Scientist: The target is a plasmid stabilization system protein from Flavobacterium. Where does our antibody Fv sit on it?

Colleague: Across a site made of helices, strands and loops. All the structures and changes in binding here are computed, not measured.

Scientist: The target sequence is: MRAKVKFALHVKQDIKQATTWYNQAQKGLGTRFFKNIKEEINFIANQPECFQIRYETIHVAVIKIFPYTIHYQFLKSENTIIILGVFHTSIHPEKWTKRL

The starting heavy and light chains, each numbered sequentially, are: VH: QVQLVQSGAEVKKPGSSVKVSCKASGGTISTDDINWVRQAPGQGLEWMGGIDVLFRRINYAQKFQGRVTITADKSTSTAYMELSSLRSEDTAVYYCARADYVISNLGIYFGVWGQGTTVTVSS VL: QSVLTQPPSASGTPGQRVTISCSGSSSDIGKFGFNWYQQLPGTAPKLLIYDNNKRASGVPDRFSGSKSGTSASLAISGLQSEDEADYYCAAEDVSTEDYVFGGGIKLTVL

This is the structural model for those sequences.
């Protein structure tokens, strides 16, 4: 059964800002980035436990084409995924926890 | 199917407070975003604020900041909106609504609405 | 706070196509999409269109939506008498995190 999706504070804006940045770098690139983010979130919602837990209770999913990861928590009793962050792979792991 | 059932109509005097309840049936509100929208007679819809029950995060419209208190009780699957220092201009129908996320644009929409609670403020 | 402006009323006759507009006051409105709500007399609002152009469950194909920049449009083709209602556009303001409704438009079917 597909999980309900929620977003932590600032995640929606961060995704839109990255999308805008990629579109400014090359026409259509941000649109493709956003499409990949959406596809990965949908995949996570259908298979929330597919990606391994990397720290604390947080799963990390890799975006296939772009240097970004999706960090999420799965509340199994509520059948809900919480998107906690969408981070560029160059961001130092210590900064992941500060932004969460 | 989840339904939102609100408390009954109220008649209040200026200067008093009103607390409207919004109970979820057919589910729990533990991961829900419950929002409050009012509509004065002959007027449009006005968003008042909402609560993300999971994160216990509350957002109030600036107009109501300081007069509105939004809370939730997970054990009874009920959200509450309390409006204080009532004025005649607060006469309205008060709706609760559940927000859901749209993956394709990351936005929210109100897919489930309560039936509304009429609050009349008169001297 | 951003404002969504709608004309106060519109009218049409059965079978006609009517377009209802919604104009945002700043670039902070509509970045997460526009939604449309229908309110029949004496009832709670109900979701009609979400994500600019997607129909809610049970909404006929004759309802369609679109977005252009900070503005949105709702089109109703093949107008029917039961379409007589108030219609509200809505969107998030990303700067304040408010949910903003347009002023509403009363559609009369003559």
């Amino acid at each position: 059964m597909r999980a309900k999706v929620k977003f932590a504070l600032h995640v929606k804006q961060d995704i839109k800002q990255a999308t805008t940045w990629y579109n400014q770098a090359q026409k259509g690139l941000g649109t493709r980035f956003f499409k990949n983010i959406k596809e990965e979130i949908n995949f996570i919602a259908n298979q929330p436990e597919c990606f391994q837990i990397r720290y604390e209770t947080i799963h990390v999913a890799v975006i296939k084409i772009f240097p970004y990861t999706i960090h999420y928590q799965f509340l199994k009793s509520e059948n809900t995924i919480i998107i906690l962050g969408v981070f560029h792979t160059s961001i130092h792991p210590e900064k992941w926890t500060k932004r969460l | 199917q989840v339904q939102l059932v609100q408390s009954g109509a109220e008649v209040k005097k200026p200067g008093s407070s009103v607390k409207v309840s919004c109970k979820a049936s057919g589910g729990t509100i533990s991961t829900d975003d419950i929002n409050w929208v009012r509509q004065a007679p002959g007027q449009g819809l006005e968003w008042m604020g909402g609560i993300d029950v999971l994160f216990r995060r509350i957002n109030y419209a600036q107009k109501f900041q300081g007069r509105v208190t939004i809370t939730a009780d997970k054990s009874t699957s009920t959200a509450y909106m309390e409006l204080s220092s009532l004025r005649s201009e607060d006469t309205a129908v008060y709706y609760c609504a559940r927000a859901d996320y749209v993956i394709s644009n990351l936005g929210i929409y109100f897919g489930v609405w309560g039936q509304g609670t009429t609050v009349t403020v008169s001297s | 706070q951003s404002v969504l402006t709608q004309p106060p009323s519109a009218s049409g006759t059965p079978g006609q196509r009517v377009t209802i507009s919604c104009s945002g006051s700043s670039s902070d409105i509509g970045k997460f999409g526009f939604n449309w709500y229908q309110q029949l007399p004496g009832t709670a609002p109900k979701l009609l269109i979400y994500d600019n152009n997607k129909r809610a469950s049970g909404v006929p194909d004759r309802f369609s939506g679109s977005k252009s920049g900070t503005s949105a449009s709702l089109a109703i083709s093949g107008l029917q008498s039961e379409d007589e209602a108030d219609y509200y556009c809505a969107a998030e303001d990303v700067s304040t995190e408010d949910y903003v409704f347009g002023g509403g438009i009363k559609l009369t079917v003559l």

How does heavy glycine 107 to aspartate fare against the start?

Colleague: It is predicted to fare worse and is dropped. Heavy Gly107 only grazes target Lys12. An acid might seem a good partner for lysine, but the variant has no reliable pose, so the cause is unclear.

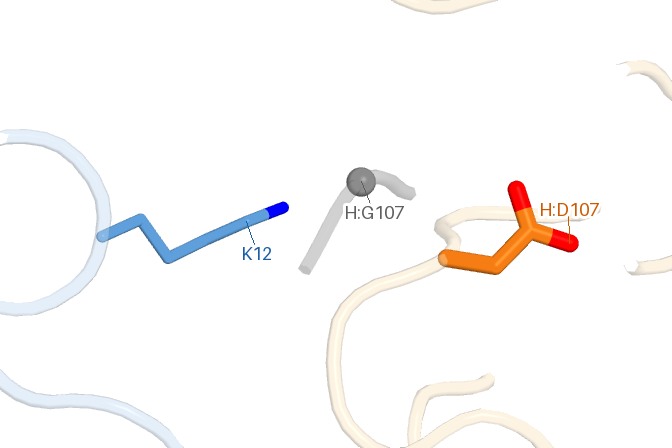
Heavy glycine 107 to aspartate near target Lys12, with the old residue gray, the new orange and the target blue. Here and below, any dashes link polar atoms that lie close in one sampled model; the text follows the consensus of the predictions, so the two can differ.

Scientist: Does heavy tyrosine 101 to leucine impair binding?

Colleague: No, it improves predicted binding and is kept. Tyrosine lies against target Lys6, Phe7 and Lys12, whereas leucine meets Val5 and Phe7. Heavy Phe55 also gains target Lys6 and Phe7. The smaller, nonpolar side chain may suit this hydrophobic patch of strand better.

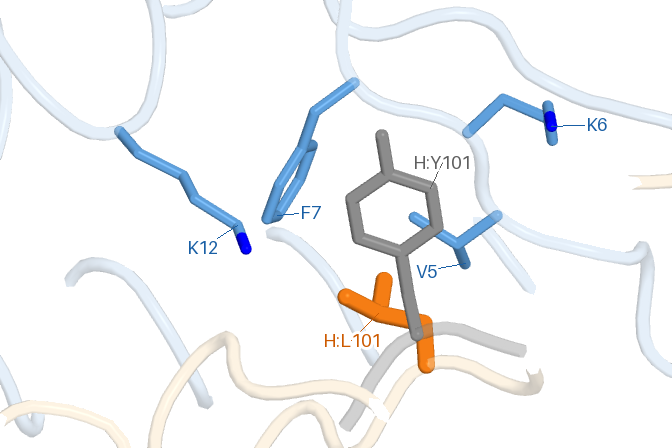
Heavy tyrosine 101 to leucine, with target Val5, Lys6, Phe7 and Lys12.

Scientist: Will heavy isoleucine 108 to tyrosine let the binder engage more strongly?

Colleague: No, about as strongly in the prediction, so isoleucine stays. Tyrosine reaches target Lys12 where isoleucine has no lasting contact, and light Phe32 gains target Gln13, to no evident benefit.

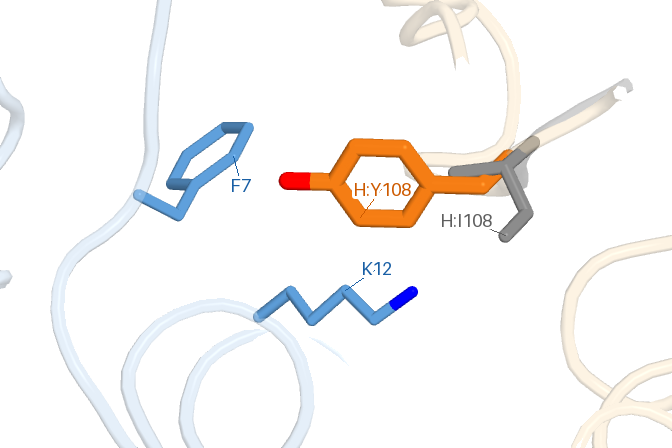
Heavy isoleucine 108 to tyrosine, with target Phe7 and Lys12.

Scientist: Is binding impaired by heavy aspartate 52 to tyrosine?

Colleague: Yes, predicted binding is severely impaired. The aspartate forms a salt bridge with target Lys6, which a bulky, neutral ring cannot do. That loss is a likely cause, though the variant cannot be placed with confidence.

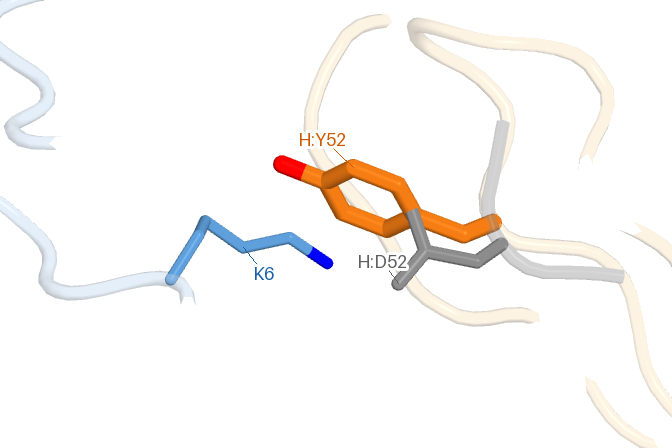
Heavy aspartate 52 to tyrosine, overlaid on the earlier pose, with target Lys6.

Scientist: Rate heavy serine 104 to leucine as a substitution.

Colleague: Harmful, by prediction. Serine brushes target Phe34 and Lys38, while leucine rests against Lys38. The closer contact doesn't explain the decline.

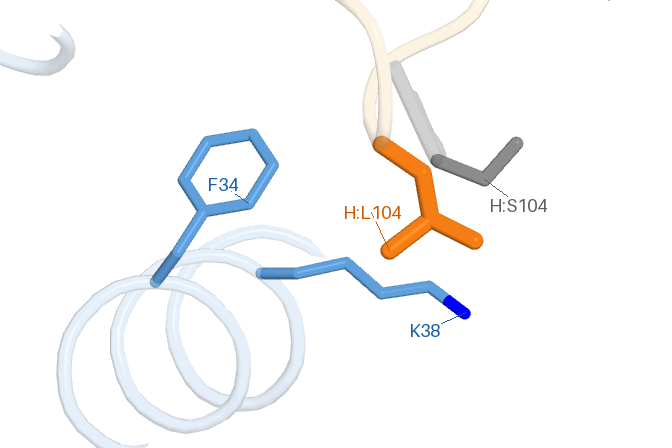
Heavy serine 104 to leucine, with target Phe34 and Lys38.

Scientist: How does heavy serine 30 to aspartate compare with the best design so far?

Colleague: It is predicted to fare far worse. Serine hydrogen-bonds to target Glu78. The variant's pose is uncertain, but aspartate would plausibly repel that glutamate.

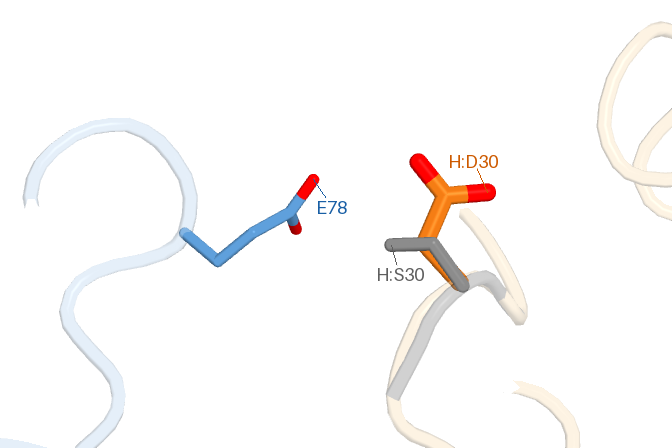
Heavy serine 30 to aspartate, overlaid on the earlier pose, with target Glu78.

Scientist: Does heavy serine 104 to proline impair binding?

Colleague: Yes, modelled binding is impaired. Proline only skims target Lys38. Heavy Asn105 gains a hydrogen bond to that lysine, but among other shifts, heavy Ile103 leaves it and heavy Leu106 stops packing against target Lys12. Proline's rigid backbone may reshape the loop.

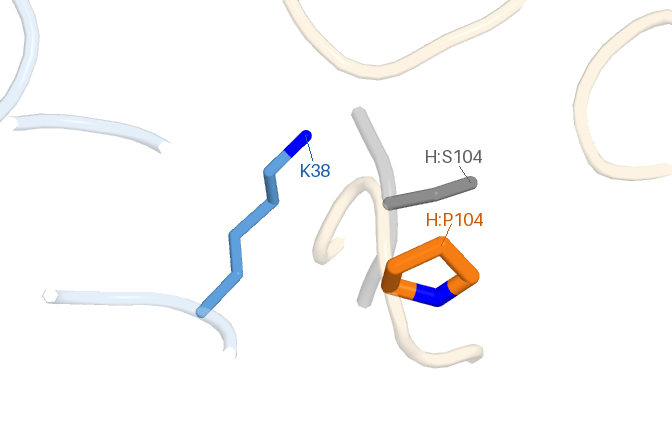
Heavy serine 104 to proline, with target Lys38.

Scientist: Will heavy serine 104 to tryptophan make the binder engage more strongly?

Colleague: No, far less strongly by prediction, and with no dependable pose. Since leucine and proline also lose, I infer that this position prefers a small, polar residue.

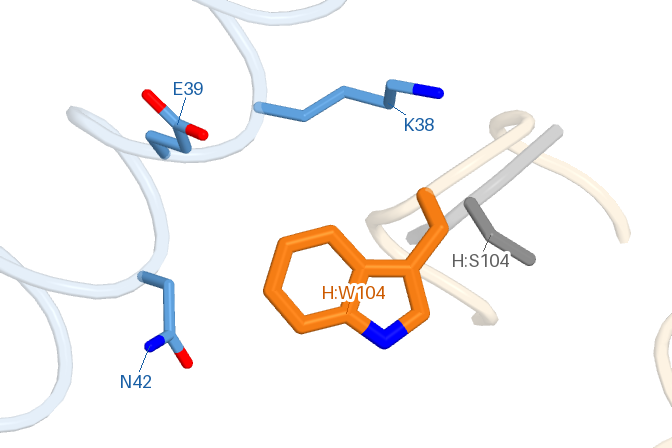
Heavy serine 104 to tryptophan, with target Lys38, Glu39 and Asn42.

Scientist: Is binding impaired by heavy threonine 31 to tryptophan?

Colleague: Yes, greatly, in the prediction. Threonine fits against target Lys4, Glu78 and Thr80, with backbone hydrogen bonds to Lys4 and Lys6 and a further bond to Lys4. Tryptophan probably crowds this spot, though no trustworthy pose confirms it.

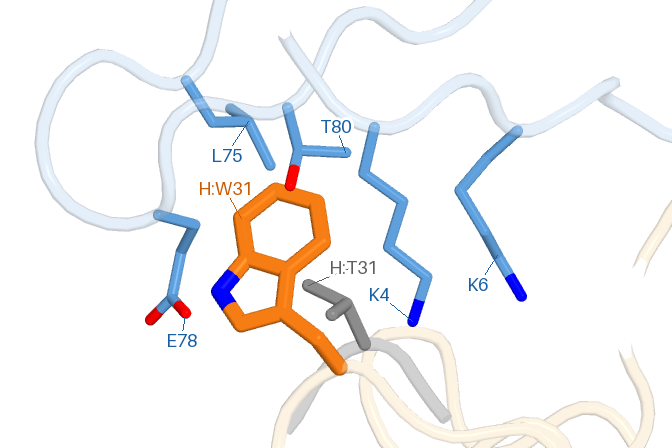
Heavy threonine 31 to tryptophan, overlaid on the earlier pose, with target Lys4, Lys6, Glu78 and Thr80.

Scientist: How would you rate heavy phenylalanine 55 to leucine?

Colleague: Highly beneficial by prediction, giving the new best design so far. The ring contacts target Lys6, Phe7, Ala8 and Ile82, of which leucine keeps Lys6 and Ile82. Heavy Asp52 now packs against target Lys6, heavy Leu54 takes over target Thr80 from heavy Thr31, and heavy Asn105 hydrogen-bonds to target Lys16. Less bulk may let the neighbours settle closer.

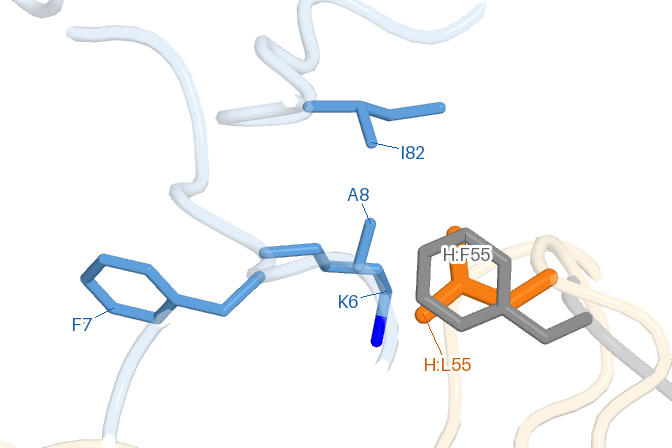
Heavy phenylalanine 55 to leucine, with target Lys6, Phe7, Ala8 and Ile82.

Scientist: How does the heavy leucine 54 to asparagine variant fare?

Colleague: Worse, as modelled. Leucine covers target Lys6, Leu75, Thr80 and Ile82. Asparagine keeps Leu75 and hydrogen-bonds to Lys6 and Glu78, while heavy Ser30 loses its bond to that glutamate. The polar contacts apparently don't repay the lost packing.

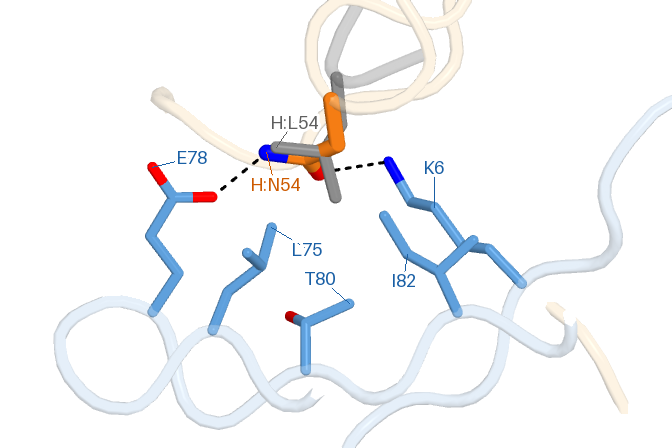
Heavy leucine 54 to asparagine, with target Lys6, Leu75, Glu78, Thr80 and Ile82.

Scientist: Does light aspartate 98 to serine impair binding?

Colleague: No, predicted binding is left intact, and aspartate stays. Neither residue holds a contact with the target, and losses elsewhere, such as light Glu97's hydrogen bond to target Gln13, seem to cost little.

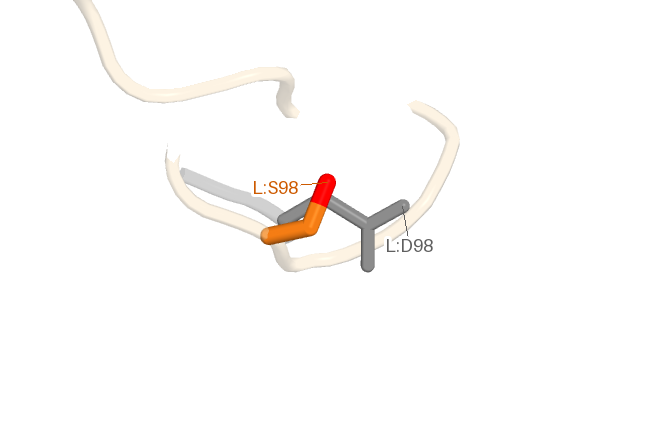
Light aspartate 98 to serine, with no target residue near enough to draw.

Scientist: Will heavy isoleucine 103 to aspartate strengthen engagement?

Colleague: No, it is computed to be about as strong and isn't kept. Packing against target Val5 and Lys38 gives way to a salt bridge with Arg2 and a backbone hydrogen bond to Asn42. Gains and losses, here and elsewhere, appear to cancel.

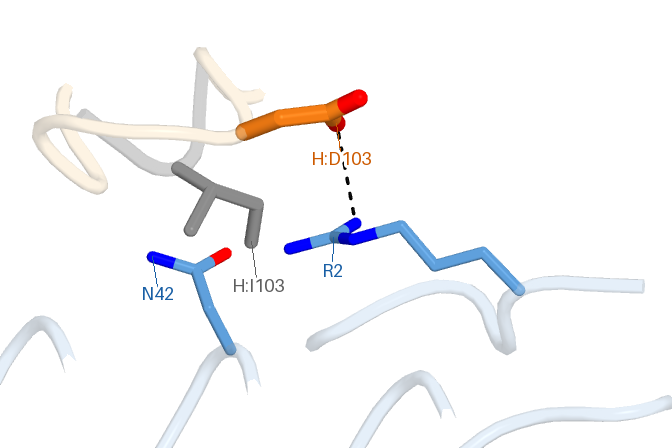
Heavy isoleucine 103 to aspartate, the old binder overlaid on the new pose, with target Arg2 and Asn42.

Scientist: Is binding impaired by light phenylalanine 32 to leucine?

Colleague: Yes, it is predicted to be. The ring lies against target Lys12, Gln13 and Lys16, whereas leucine scarcely reaches the lysines. Light Lys31 and heavy Asn105 also lose hydrogen bonds to target Lys16. This design seems to need the ring's reach to cover that helix.

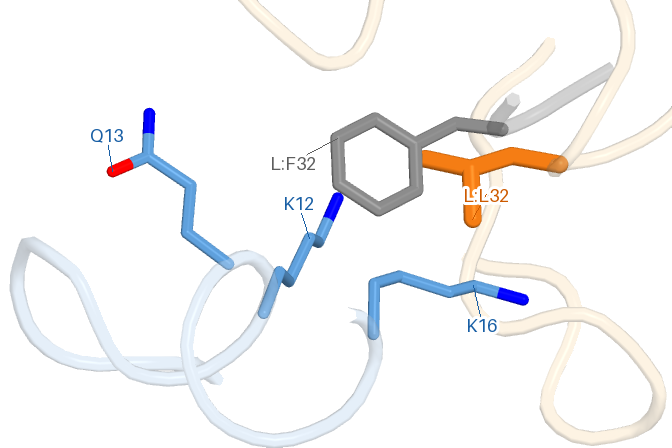
Light phenylalanine 32 to leucine, with target Lys12, Gln13 and Lys16.

Scientist: Rate heavy isoleucine 108 to tyrosine together with light lysine 31 to phenylalanine.

Colleague: Beneficial, by prediction, and both are carried forward. Heavy Tyr108 rests on target Lys12, which isoleucine only brushes. Light Phe31 exchanges a backbone hydrogen bond to target Lys16 for packing against Lys16, Thr19 and Phe34, and removes a positive charge near a lysine-rich surface. The tyrosine alone is neutral in an earlier design, but the phenylalanine isn't tried alone, so the credit stays with the pair.

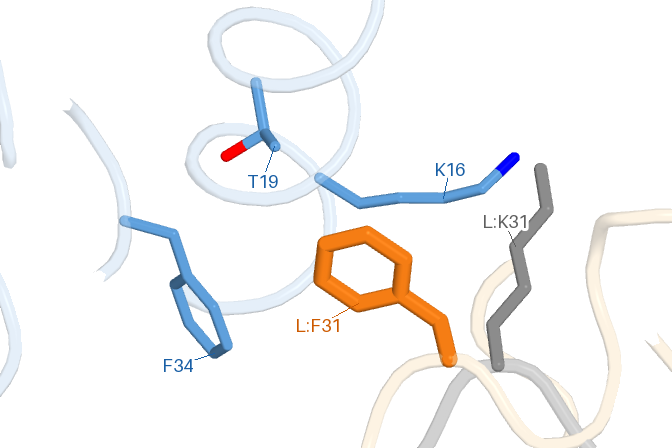
Light lysine 31 to phenylalanine, with target Lys16, Thr19 and Phe34.

Scientist: How does heavy leucine 101 to proline with light glutamate 97 to asparagine compare with the best design so far?

Colleague: About equally, as predicted, and neither is kept. Proline gives up target Val5 and Phe7, while asparagine moves a hydrogen bond from the backbone of target His10 to that of Leu9. New bonds from heavy Ser104 to target Asn42 and light Ser27 to target Lys16 may compensate.

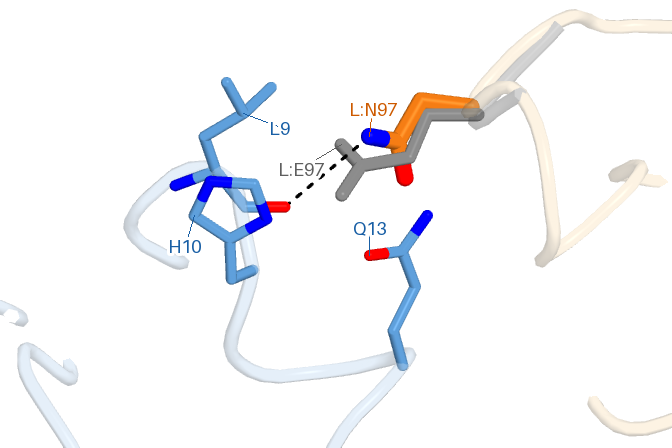
Light glutamate 97 to asparagine, with target Leu9, His10 and Gln13.

Scientist: Does light phenylalanine 32 to leucine impair binding in the current design?

Colleague: No, modelled binding is left intact, though phenylalanine stays. Leucine keeps target Lys12 and loses Phe34. Light Phe31 and heavy Tyr108 now cover this area, perhaps explaining why the same substitution no longer hurts.

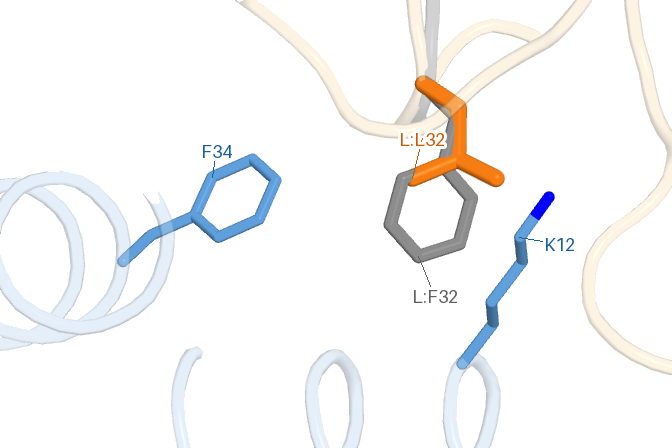
Light phenylalanine 32 to leucine, with target Lys12 and Phe34.

Scientist: Will light glutamate 97 to asparagine alone let the binder engage more strongly?

Colleague: No, about as strongly by prediction, so it isn't adopted. The hydrogen bond to target His10's backbone goes, and asparagine merely grazes Leu9. That bond appears dispensable.

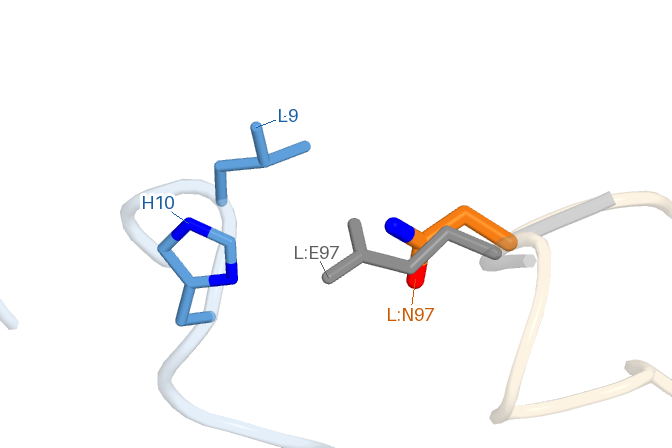
Light glutamate 97 to asparagine, with target Leu9 and His10.

Scientist: Which design is best overall?

Colleague: The one with heavy Leu55, Leu101 and Tyr108 and light Phe31. It is predicted to bind far better than the start, through a confidently modelled interface. Its sequence is: VH: QVQLVQSGAEVKKPGSSVKVSCKASGGTISTDDINWVRQAPGQGLEWMGGIDVLLRRINYAQKFQGRVTITADKSTSTAYMELSSLRSEDTAVYYCARADLVISNLGYYFGVWGQGTTVTVSS VL: QSVLTQPPSASGTPGQRVTISCSGSSSDIGFFGFNWYQQLPGTAPKLLIYDNNKRASGVPDRFSGSKSGTSASLAISGLQSEDEADYYCAAEDVSTEDYVFGGGIKLTVL

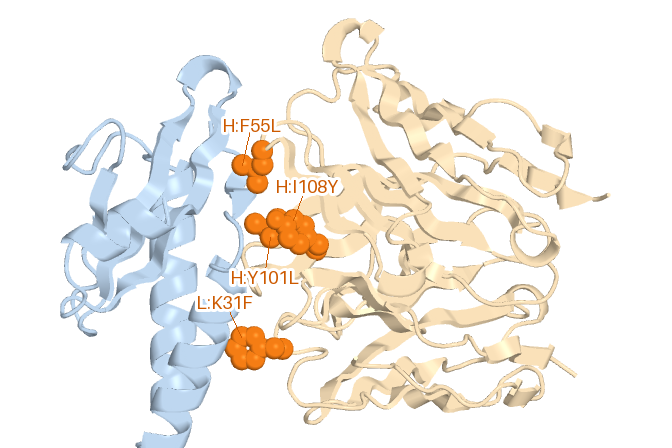
The whole final complex, target pale blue and binder pale orange, with side chains that differ from the start as orange spheres.

Scientist: So what does this target want from a binder?

Colleague: Around the target's strands, the predictions favor compact polar residues: acidic heavy Asp52 facing target Lys6, heavy Thr31 bonding to target Lys4 and Lys6, and uncharged heavy Ser30 beside target Glu78. Alongside them, they favor medium-sized hydrophobic side chains, with leucine ahead of asparagine at heavy 54 and ahead of the starting aromatics at heavy 55 and 101.

On the helices, they favor aromatics at light 31 and heavy 108 together, covering target Lys12, Lys16, Thr19 and Phe34. Without that pair, the ring of light Phe32 matters. Heavy 103 and light 97 and 98 tolerate the substitutions tried. The predictions weigh against aspartate at heavy 30 or 107, large rings at heavy 31 or 52, and a bulky or rigid replacement for heavy Ser104.